# Nanobody designs against a bacterial Ogr/Delta-type zinc finger protein

The target was a bacterial zinc finger Ogr/Delta-type domain-containing protein.

Target sequence: MLEEQTICSDDVTICPHCNQRMKKWRVPDFSTWSADYFYVCFNDSCPYFVKGWEHMEKTMQQHTSYRHHYDPSRGVCGPLPVYSKTALRGDIIEE

Starting nanobody, numbered sequentially like the target: QVQLVESGGGSVQAGGSLRLSCAASGYTSRIDAYGWFRQAPGKEREGVAALYALFGLPYYADSVKGRFTVSLDNAKNTVYLQMNSLKPEDTALYYCAARDRYVPLELKPEYYDYWGQGTQVTVSA

Predicted starting complex, target first:
Amino acid sequence: MLEEQTICSDDVTICPHCNQRMKKWRVPDFSTWSADYFYVCFNDSCPYFVKGWEHMEKTMQQHTSYRHHYDPSRGVCGPLPVYSKTALRGDIIEE
Amino acid sequence: QVQLVESGGGSVQAGGSLRLSCAASGYTSRIDAYGWFRQAPGKEREGVAALYALFGLPYYADSVKGRFTVSLDNAKNTVYLQMNSLKPEDTALYYCAARDRYVPLELKPEYYDYWGQGTQVTVSA
Repeated sequence: MLEEQTICSDDVTICPHCNQRMKKWRVPDFSTWSADYFYVCFNDSCPYFVKGWEHMEKTMQQHTSYRHHYDPSRGVCGPLPVYSKTALRGDIIEE
Repeated sequence: QVQLVESGGGSVQAGGSLRLSCAASGYTSRIDAYGWFRQAPGKEREGVAALYALFGLPYYADSVKGRFTVSLDNAKNTVYLQMNSLKPEDTALYYCAARDRYVPLELKPEYYDYWGQGTQVTVSA
């Protein structure tokens, strides 16, 4: 049975897993993706992020996790892979 | 709407190296992950390596860790599998696969929507 596809929340800037407001995050210029930024959940207590460590260890034998994100250019949500709690934080756009 | 074409297969002796290529074309901007799978005669198709397309972050089956390297050239939309220290048990038909699922990465064939025709790798003792 396939995992359910990730569904965006009704307010796409709110993480559906922890109900916290997400932060804007600058997408690297070297990507083939056209988005300038994503919204990313940086809540270290988010159940998606917390359970992701165990999920990746069990299914892929990798010491990684993922954070929920929304890509406004494509209208899709899904996991954004991370190797640590501090990964990706350097490109958060503070407003 | 995505086409995948593998190349680079062949025969080598144990201990040798091969590099497989997978050229992706079509609506590739929606692909979130690529994978390499293999199938030996009489066995089920198994995941070898995969990566998230956005950053090229790789994941490997335990049987190939340290020997195989998966990578993505975003400019060419081409996925590579560098296979070193090849063993006879690596003999199989190797498939490139892609998905637009936006879920945590998995090495299971049912999670991939687009498939190449495969390229044969044969490793002799």

All structures and binding outcomes here were computed rather than measured.

## Design 1

The nanobody's Phe55 (CDR2) was swapped to Tyr and Val103 (CDR3) to His. Phe55 had rested against target Trp25, Pro28, Phe30 and Leu80, and Val103 against target Gln5. Computed binding went up, making this the baseline. Tyr55 lay against target Tyr83 and Leu88 and hydrogen-bonded to the Pro81 backbone, while His103 only grazed target Pro79. The added hydroxyl may have anchored the ring, though neither swap was tested alone.

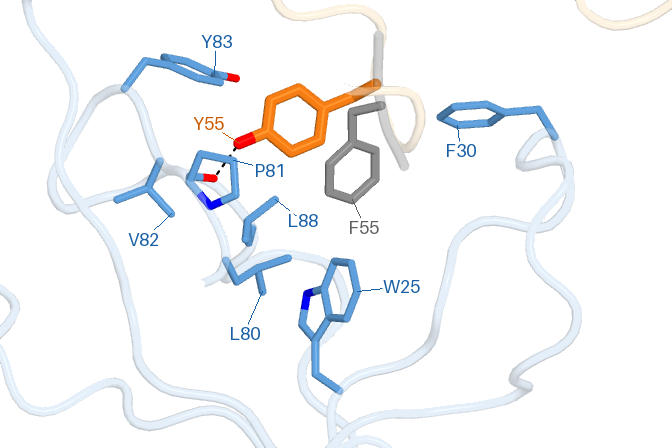
Phe55 to Tyr near target Trp25, Pro81, Tyr83 and Leu88, with the old side chain gray, the new one orange and target residues blue. These views use one predicted model apiece and draw its polar contacts as dashes; some don't hold up in repeat predictions, and the text doesn't count them.

## Design 2

Tyr59 (CDR2), which touched target Met60, became Phe. Leu105 (CDR3), which touched target Tyr66 and Pro81, became Asp. The predicted effect was positive, and both swaps joined the baseline. Phe59 met target Gln62, Thr64 and Pro81, while Asp105 kept a backbone hydrogen bond to target Tyr66 without leucine's nonpolar contacts. Shedding the hydroxyl may have let ring 59 settle differently, but the credit could not be divided.

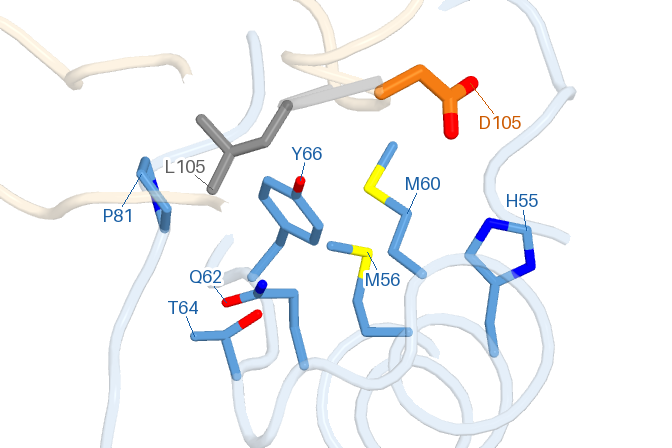
Leu105 to Asp near target His55, Tyr66 and Pro81.

## Design 3

Phe59 and Tyr102 (CDR3) both became Leu. Phe59 had touched target Gln62, Thr64 and Pro81. Tyr102 had nestled among target Trp33, His69, Asp71, Arg74, Val76 and Gly78, hydrogen-bonding to Asp71. Computed binding fell sharply, so the baseline stood. No reliable complex emerged; leucine is hydrophobic but may not have replaced a broad, flat ring.

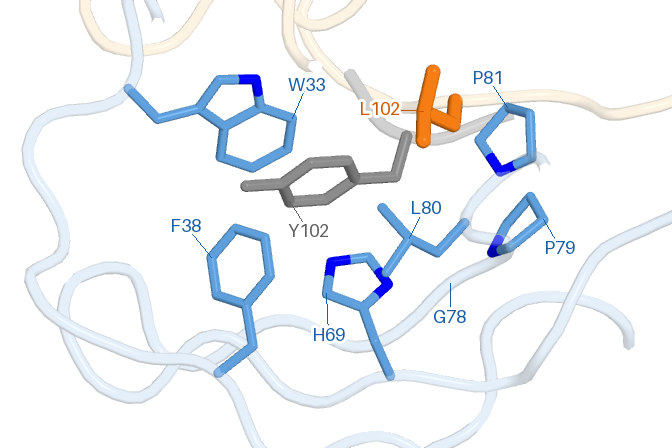
Tyr102 to Leu near target Trp33, His69 and Gly78.

## Design 4

This design took Tyr55 to Ile, Asp100 (CDR3) to Thr and Tyr102 to Asn. Tyr55 had touched target Trp25, Pro81 and Leu88, Asp100's backbone had bonded to target Arg74, and Tyr102 had occupied its site by target Trp33. The set was predicted to be very harmful and was dropped. The nanobody's placement became uncertain, plausibly because both tyrosines lost their rings and hydroxyls.

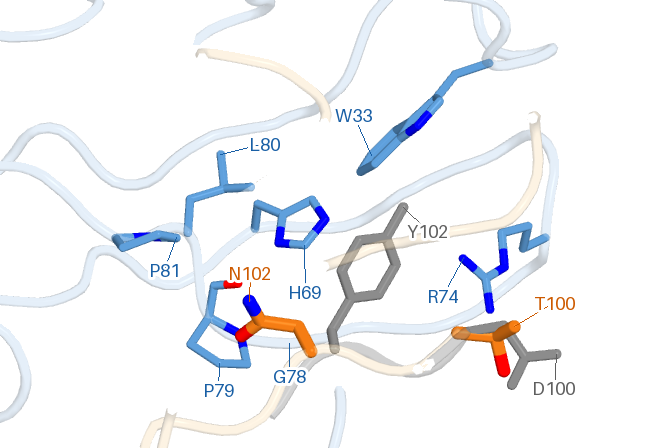
Tyr102 to Asn and Asp100 to Thr, laid onto the baseline pose near target Trp33, His69 and Arg74.

## Design 5

Arg30 (CDR1), lying against the like-charged target Arg74, became Ser. Leu57 (CDR2), which touched target Pro81, Val82 and Tyr83, became Phe. The predicted effect was strongly negative, and neither swap was kept. Docking was unresolved. Removing a charge repulsion might have been expected to help, and the contacts did not explain the loss.

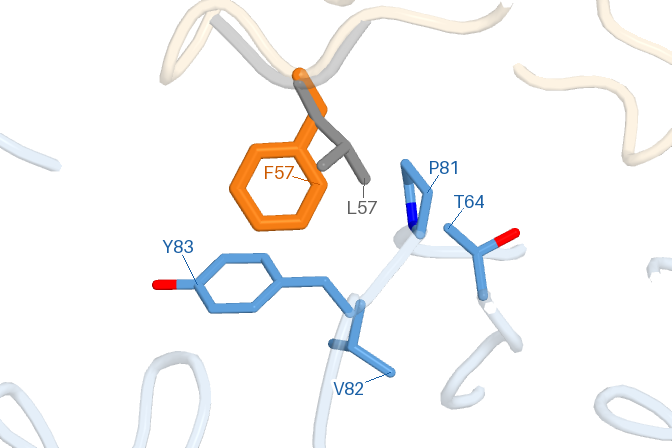
Leu57 to Phe, laid onto the baseline pose near target Pro81, Val82 and Tyr83.

## Design 6

Asp32 (CDR1) went to Leu and Tyr102 to Arg; both had touched target Trp33. Computed binding dropped steeply, leaving the baseline unchanged. No dependable binding mode was found. Losing an acid and adding a positive charge near target Arg74 may have been unfavorable, as may losing the ring.

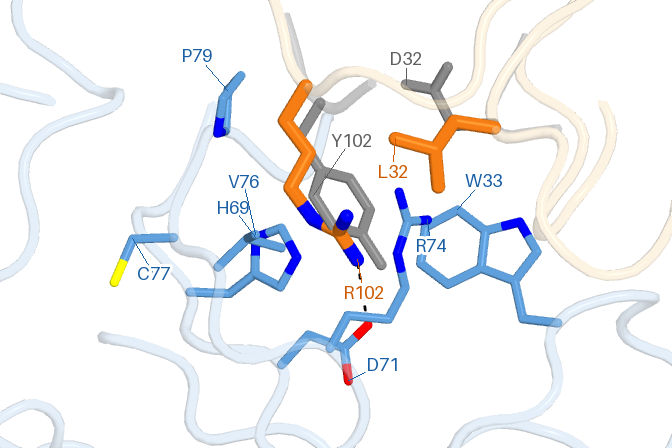
Tyr102 to Arg and Asp32 to Leu near target Trp33, Asp71 and Arg74.

## Design 7

Tyr52 (CDR2), against target Leu80 and Pro81, was swapped to Glu, and Leu107 (CDR3), against target Met60, to Tyr. The pair was predicted to be highly harmful and was discarded. The complex was too uncertain to interpret, but a carboxylate would probably suit that nonpolar leucine and proline surface poorly.

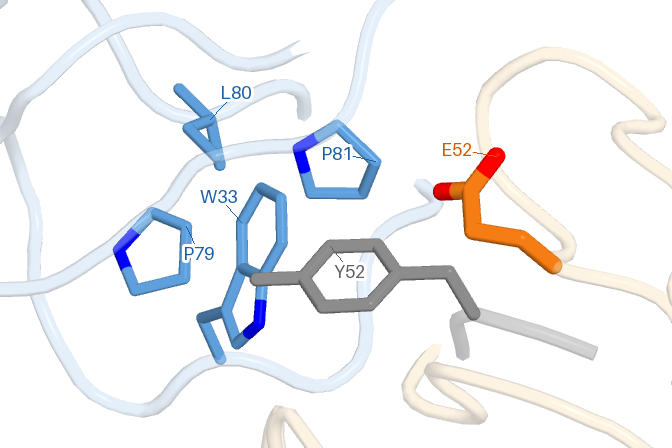
Tyr52 to Glu near target Trp33, Leu80 and Pro81.

## Design 8

Tyr55 returned to Phe, and Tyr102 became Arg. Their hydroxyl-bearing side chains had bonded to the target's Pro81 backbone and Asp71, respectively. Computed binding went far down, and the baseline held. No trustworthy pose remained. Phe55 had supported a complex in the starting nanobody, so Arg102, shared with design 6, was the likelier cause.

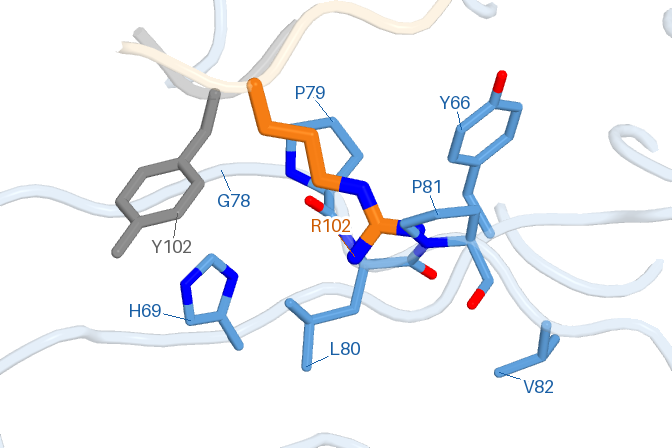
Tyr102 to Arg, laid onto the baseline pose near target His69, Gly78 and Pro79.

## Design 9

Phe59, beside target Gln62, Thr64 and Pro81, became Ile, and His103, which skimmed target Pro79, became Pro. A large negative effect was predicted, so both were left behind. The nanobody found no clear placement. Isoleucine may have covered the site less well than a ring, or proline may have constrained the CDR3 backbone.

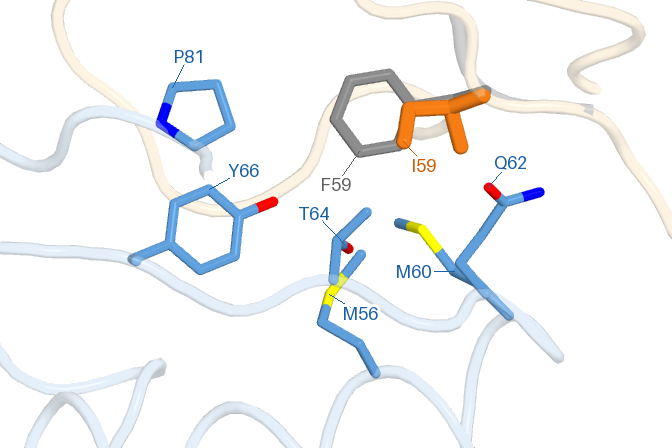
Phe59 to Ile, laid onto the baseline pose near target Gln62, Thr64 and Pro81.

## Design 10

The swaps were Tyr52 to His and Tyr55 to Arg. Both tyrosines had touched target Pro81, with Tyr52 also reaching Leu80 and Tyr55 reaching Trp25 and Leu88. Computed binding declined heavily, and the baseline stayed. The interface could not be defined; these more polar replacements probably matched the hydrophobic patch badly.

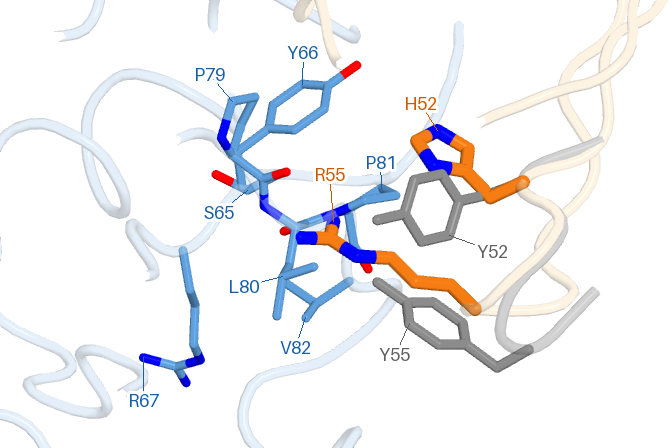
Tyr55 to Arg and Tyr52 to His, laid onto the baseline pose near target Leu80, Pro81 and Val82.

## Design 11

In CDR1, Ile31 became Met and Asp32 became Trp. Ile31's backbone had hydrogen-bonded to target Trp33, and Asp32 had leaned on the same residue. This was predicted to be severely harmful and was not kept. No convincing complex formed in the model. Methionine retains the backbone bonding groups, so the bulky tryptophan seemed more suspect.

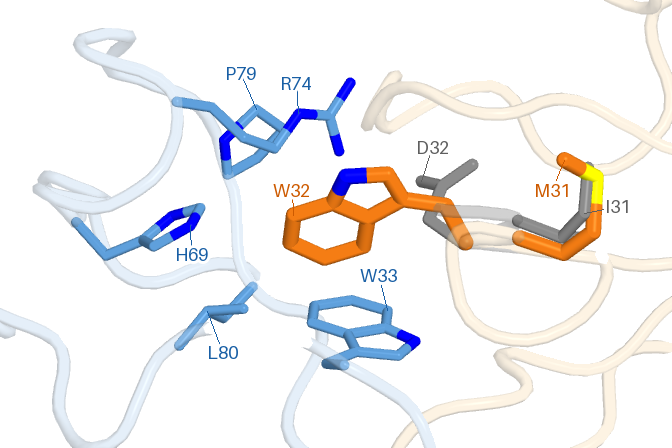
Asp32 to Trp and Ile31 to Met, laid onto the baseline pose near target Trp33 and Arg74.

## Design 12

Asp32, next to target Trp33, again became Trp, now with Pro104 (CDR3) to Ala. Pro104 had touched target Leu2, Tyr66 and Pro79. The predicted effect was markedly negative, so design 2 remained the baseline. Docking was again unsettled. The shared Trp32 suggested crowding or a missing acid, though alanine's smaller surface could have contributed.

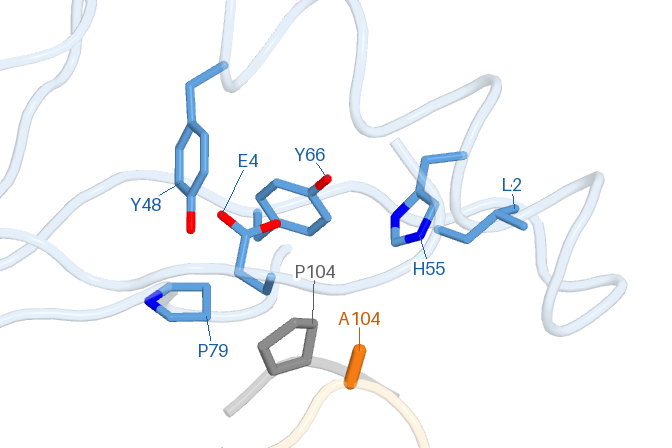
Pro104 to Ala near target Leu2, Tyr66 and Pro79.

## Design 13

Leu57 became Phe, Arg99 (CDR3) became Ala and Pro104 became Lys. Leu57 had touched target Pro81, Val82 and Tyr83, Pro104 had touched target Leu2, Tyr66 and Pro79, and Arg99 had no lasting target contact. Computed binding rose, and this became the baseline.

Phe57 kept leucine's partners and added target Thr64. Lys104 lay along target Tyr48, Tyr66 and Pro79, while Ala99 made no stable contact. Elsewhere, the nanobody's Asp32 gained a salt bridge to target Arg74, and its Tyr102 now met target Tyr66, Pro79 and Pro81. The larger ring and lysine's long carbon chain may have covered more surface. Since Phe57 also appeared in design 5, any benefit seemed to depend on the accompanying swaps.

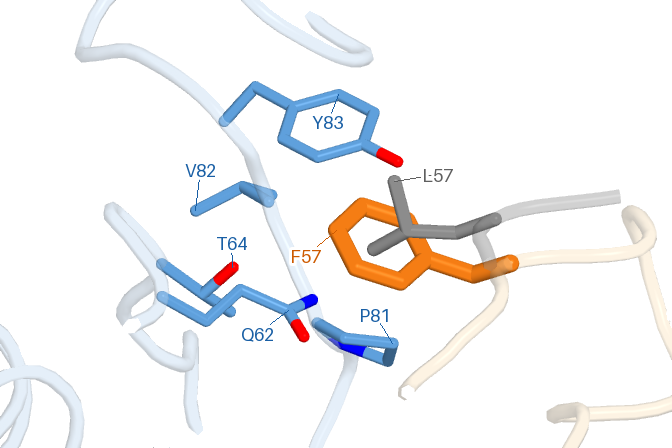
Leu57 to Phe near target Thr64, Pro81, Val82 and Tyr83.

## Design 14

Phe57, spanning target Thr64, Pro81, Val82 and Tyr83, went to Asn. Tyr102, against target Tyr66, Pro79 and Pro81, went to Asp. Computed binding plunged, and neither was carried forward. No credible arrangement was found, perhaps because small polar groups could not cover these largely nonpolar surfaces.

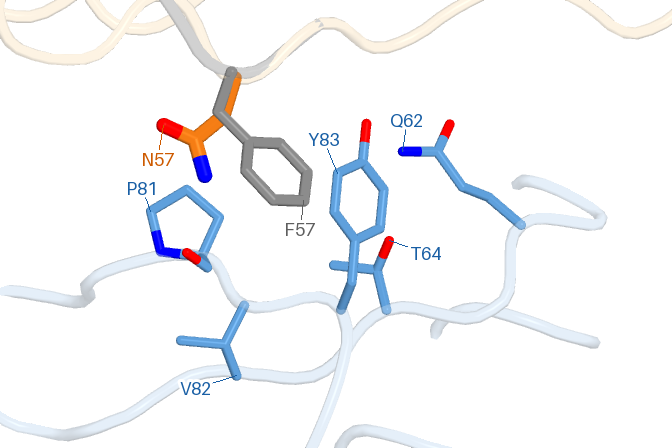
Phe57 to Asn, laid onto the baseline pose near target Thr64, Pro81 and Tyr83.

## Design 15

Tyr52, which touched target Trp33, Leu80 and Pro81, became Val, and Phe57, by target Val82 and Tyr83, became Tyr. The combination was predicted to be very harmful, and the baseline stood. The pose was indeterminate. Valine probably lacked the reach of Tyr52, though a poorly accommodated hydroxyl at 57 was also possible.

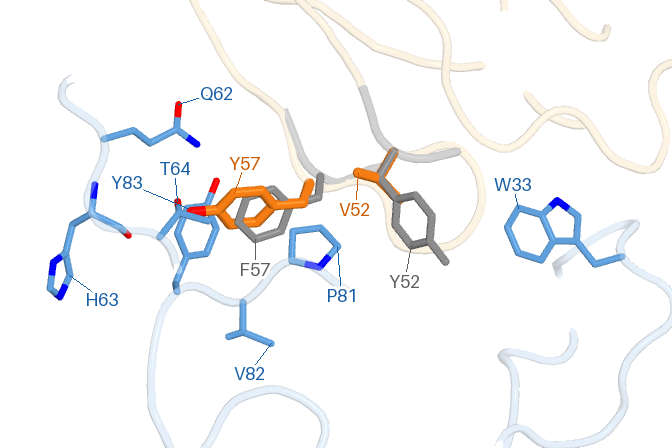
Phe57 to Tyr and Tyr52 to Val, laid onto the baseline pose near target Trp33, Pro81 and Tyr83.

## Design 16

Three swaps restored starting residues: Phe57 to Leu, Phe59 to Tyr and Ala99 to Arg. Phe57 had covered target Thr64 and Pro81 through Tyr83, Phe59 had touched target Met56, Met60 and Pro81, and Ala99 had no regular partner. The predicted effect was strongly negative, so all were dropped. No firm placement emerged. Each residue had been tolerated earlier, suggesting that these positions depended on their surroundings.

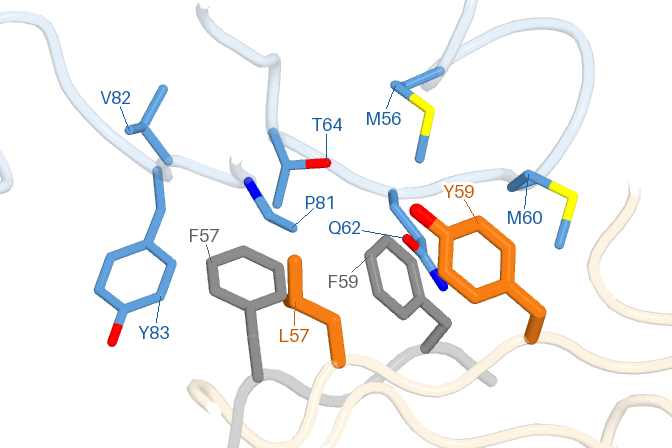
Phe57 to Leu and Phe59 to Tyr near target Met56, Met60, Pro81 and Tyr83.

## Design 17

Tyr34 (CDR1) became Phe, Tyr102 became Leu and Asp113 (CDR3) became Gln. Only Tyr102 had consistently touched the target, at Tyr66, Pro79 and Pro81. Computed binding went down substantially, and the baseline held. Leu102 retained only target Pro79, the nanobody's Tyr52 lost target Trp33 and Leu80, and its Leu54 lost target Phe38. Phe34 and Gln113 stayed out of steady contact, so the missing ring at 102 was the likeliest cause, although indirect effects remained possible.

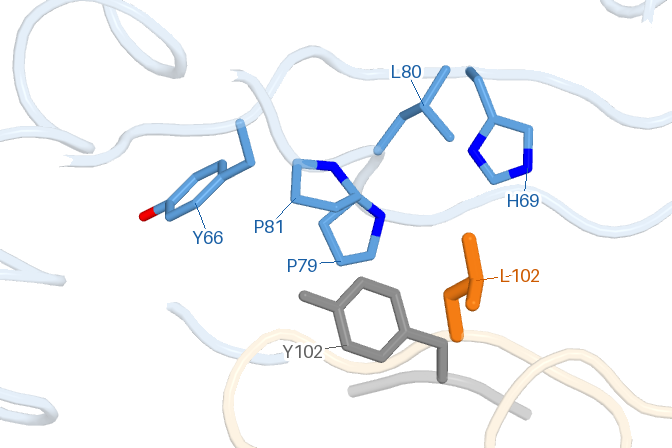
Tyr102 to Leu near target Tyr66, Pro79 and Pro81.

## Design 18

Tyr52 and Tyr102 both became Leu. Tyr52 had touched target Trp33, Leu80 and Pro81, and Tyr102 target Tyr66, Pro79 and Pro81. The swaps were predicted to do great harm and were not kept. The pose shifted: Leu52 held only target Pro81, Leu102 merely brushed target His69 and Pro79, and the nanobody's Leu54 lost target Trp25, Pro28 and Trp33. The rings may have helped seat the neighboring CDR2 residues.

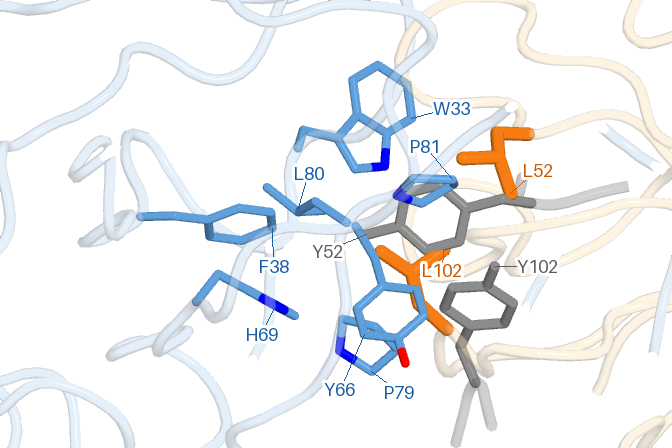
Tyr52 to Leu and Tyr102 to Leu near target Trp33, Tyr66, Pro79 and Pro81.

## The best design

Design 13 was the best overall, with a confidently modelled interface and predicted binding far above the start. It carried Tyr55, Phe57, Phe59, Ala99, His103, Lys104 and Asp105.

Final sequence: QVQLVESGGGSVQAGGSLRLSCAASGYTSRIDAYGWFRQAPGKEREGVAALYALYGFPFYADSVKGRFTVSLDNAKNTVYLQMNSLKPEDTALYYCAAADRYHKDELKPEYYDYWGQGTQVTVSA

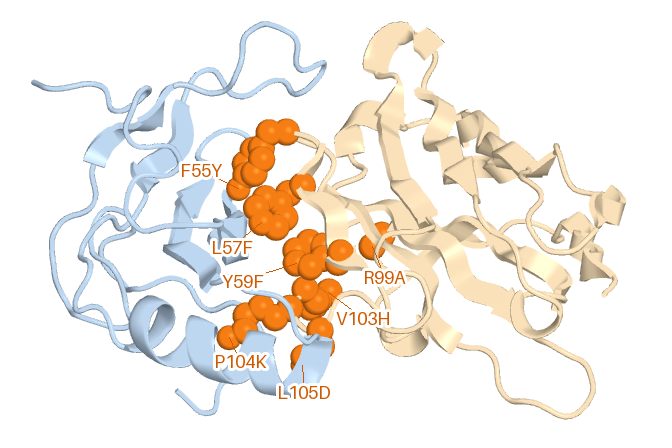
The whole final complex, with the target pale blue, the nanobody pale orange and side chains differing from the start as orange spheres.

## What the predictions favored

The predictions favored aromatic rings gathered around target Pro81: the nanobody's Tyr52, Tyr55, Phe57, Phe59 and Tyr102, with Tyr55 also bonding to the target backbone. The nanobody's Leu54 covered the hydrophobic patch around target Trp25, Trp33 and Phe38, and its Leu107 met target Met60.

Polar contacts complemented this core. The nanobody's Asp32 paired with target Arg74, its Asp105 bonded to target His55, and its Glu106 bonded to target Tyr66, beside the long Lys104 side chain.

Swaps always came in groups, so individual preferences remained inferences. The predictions argued against replacing the rings at nanobody positions 52, 55, 59 and 102 with aliphatic or polar side chains, putting Asn or Tyr at 57, or trading Asp32 for a bulky hydrophobic residue.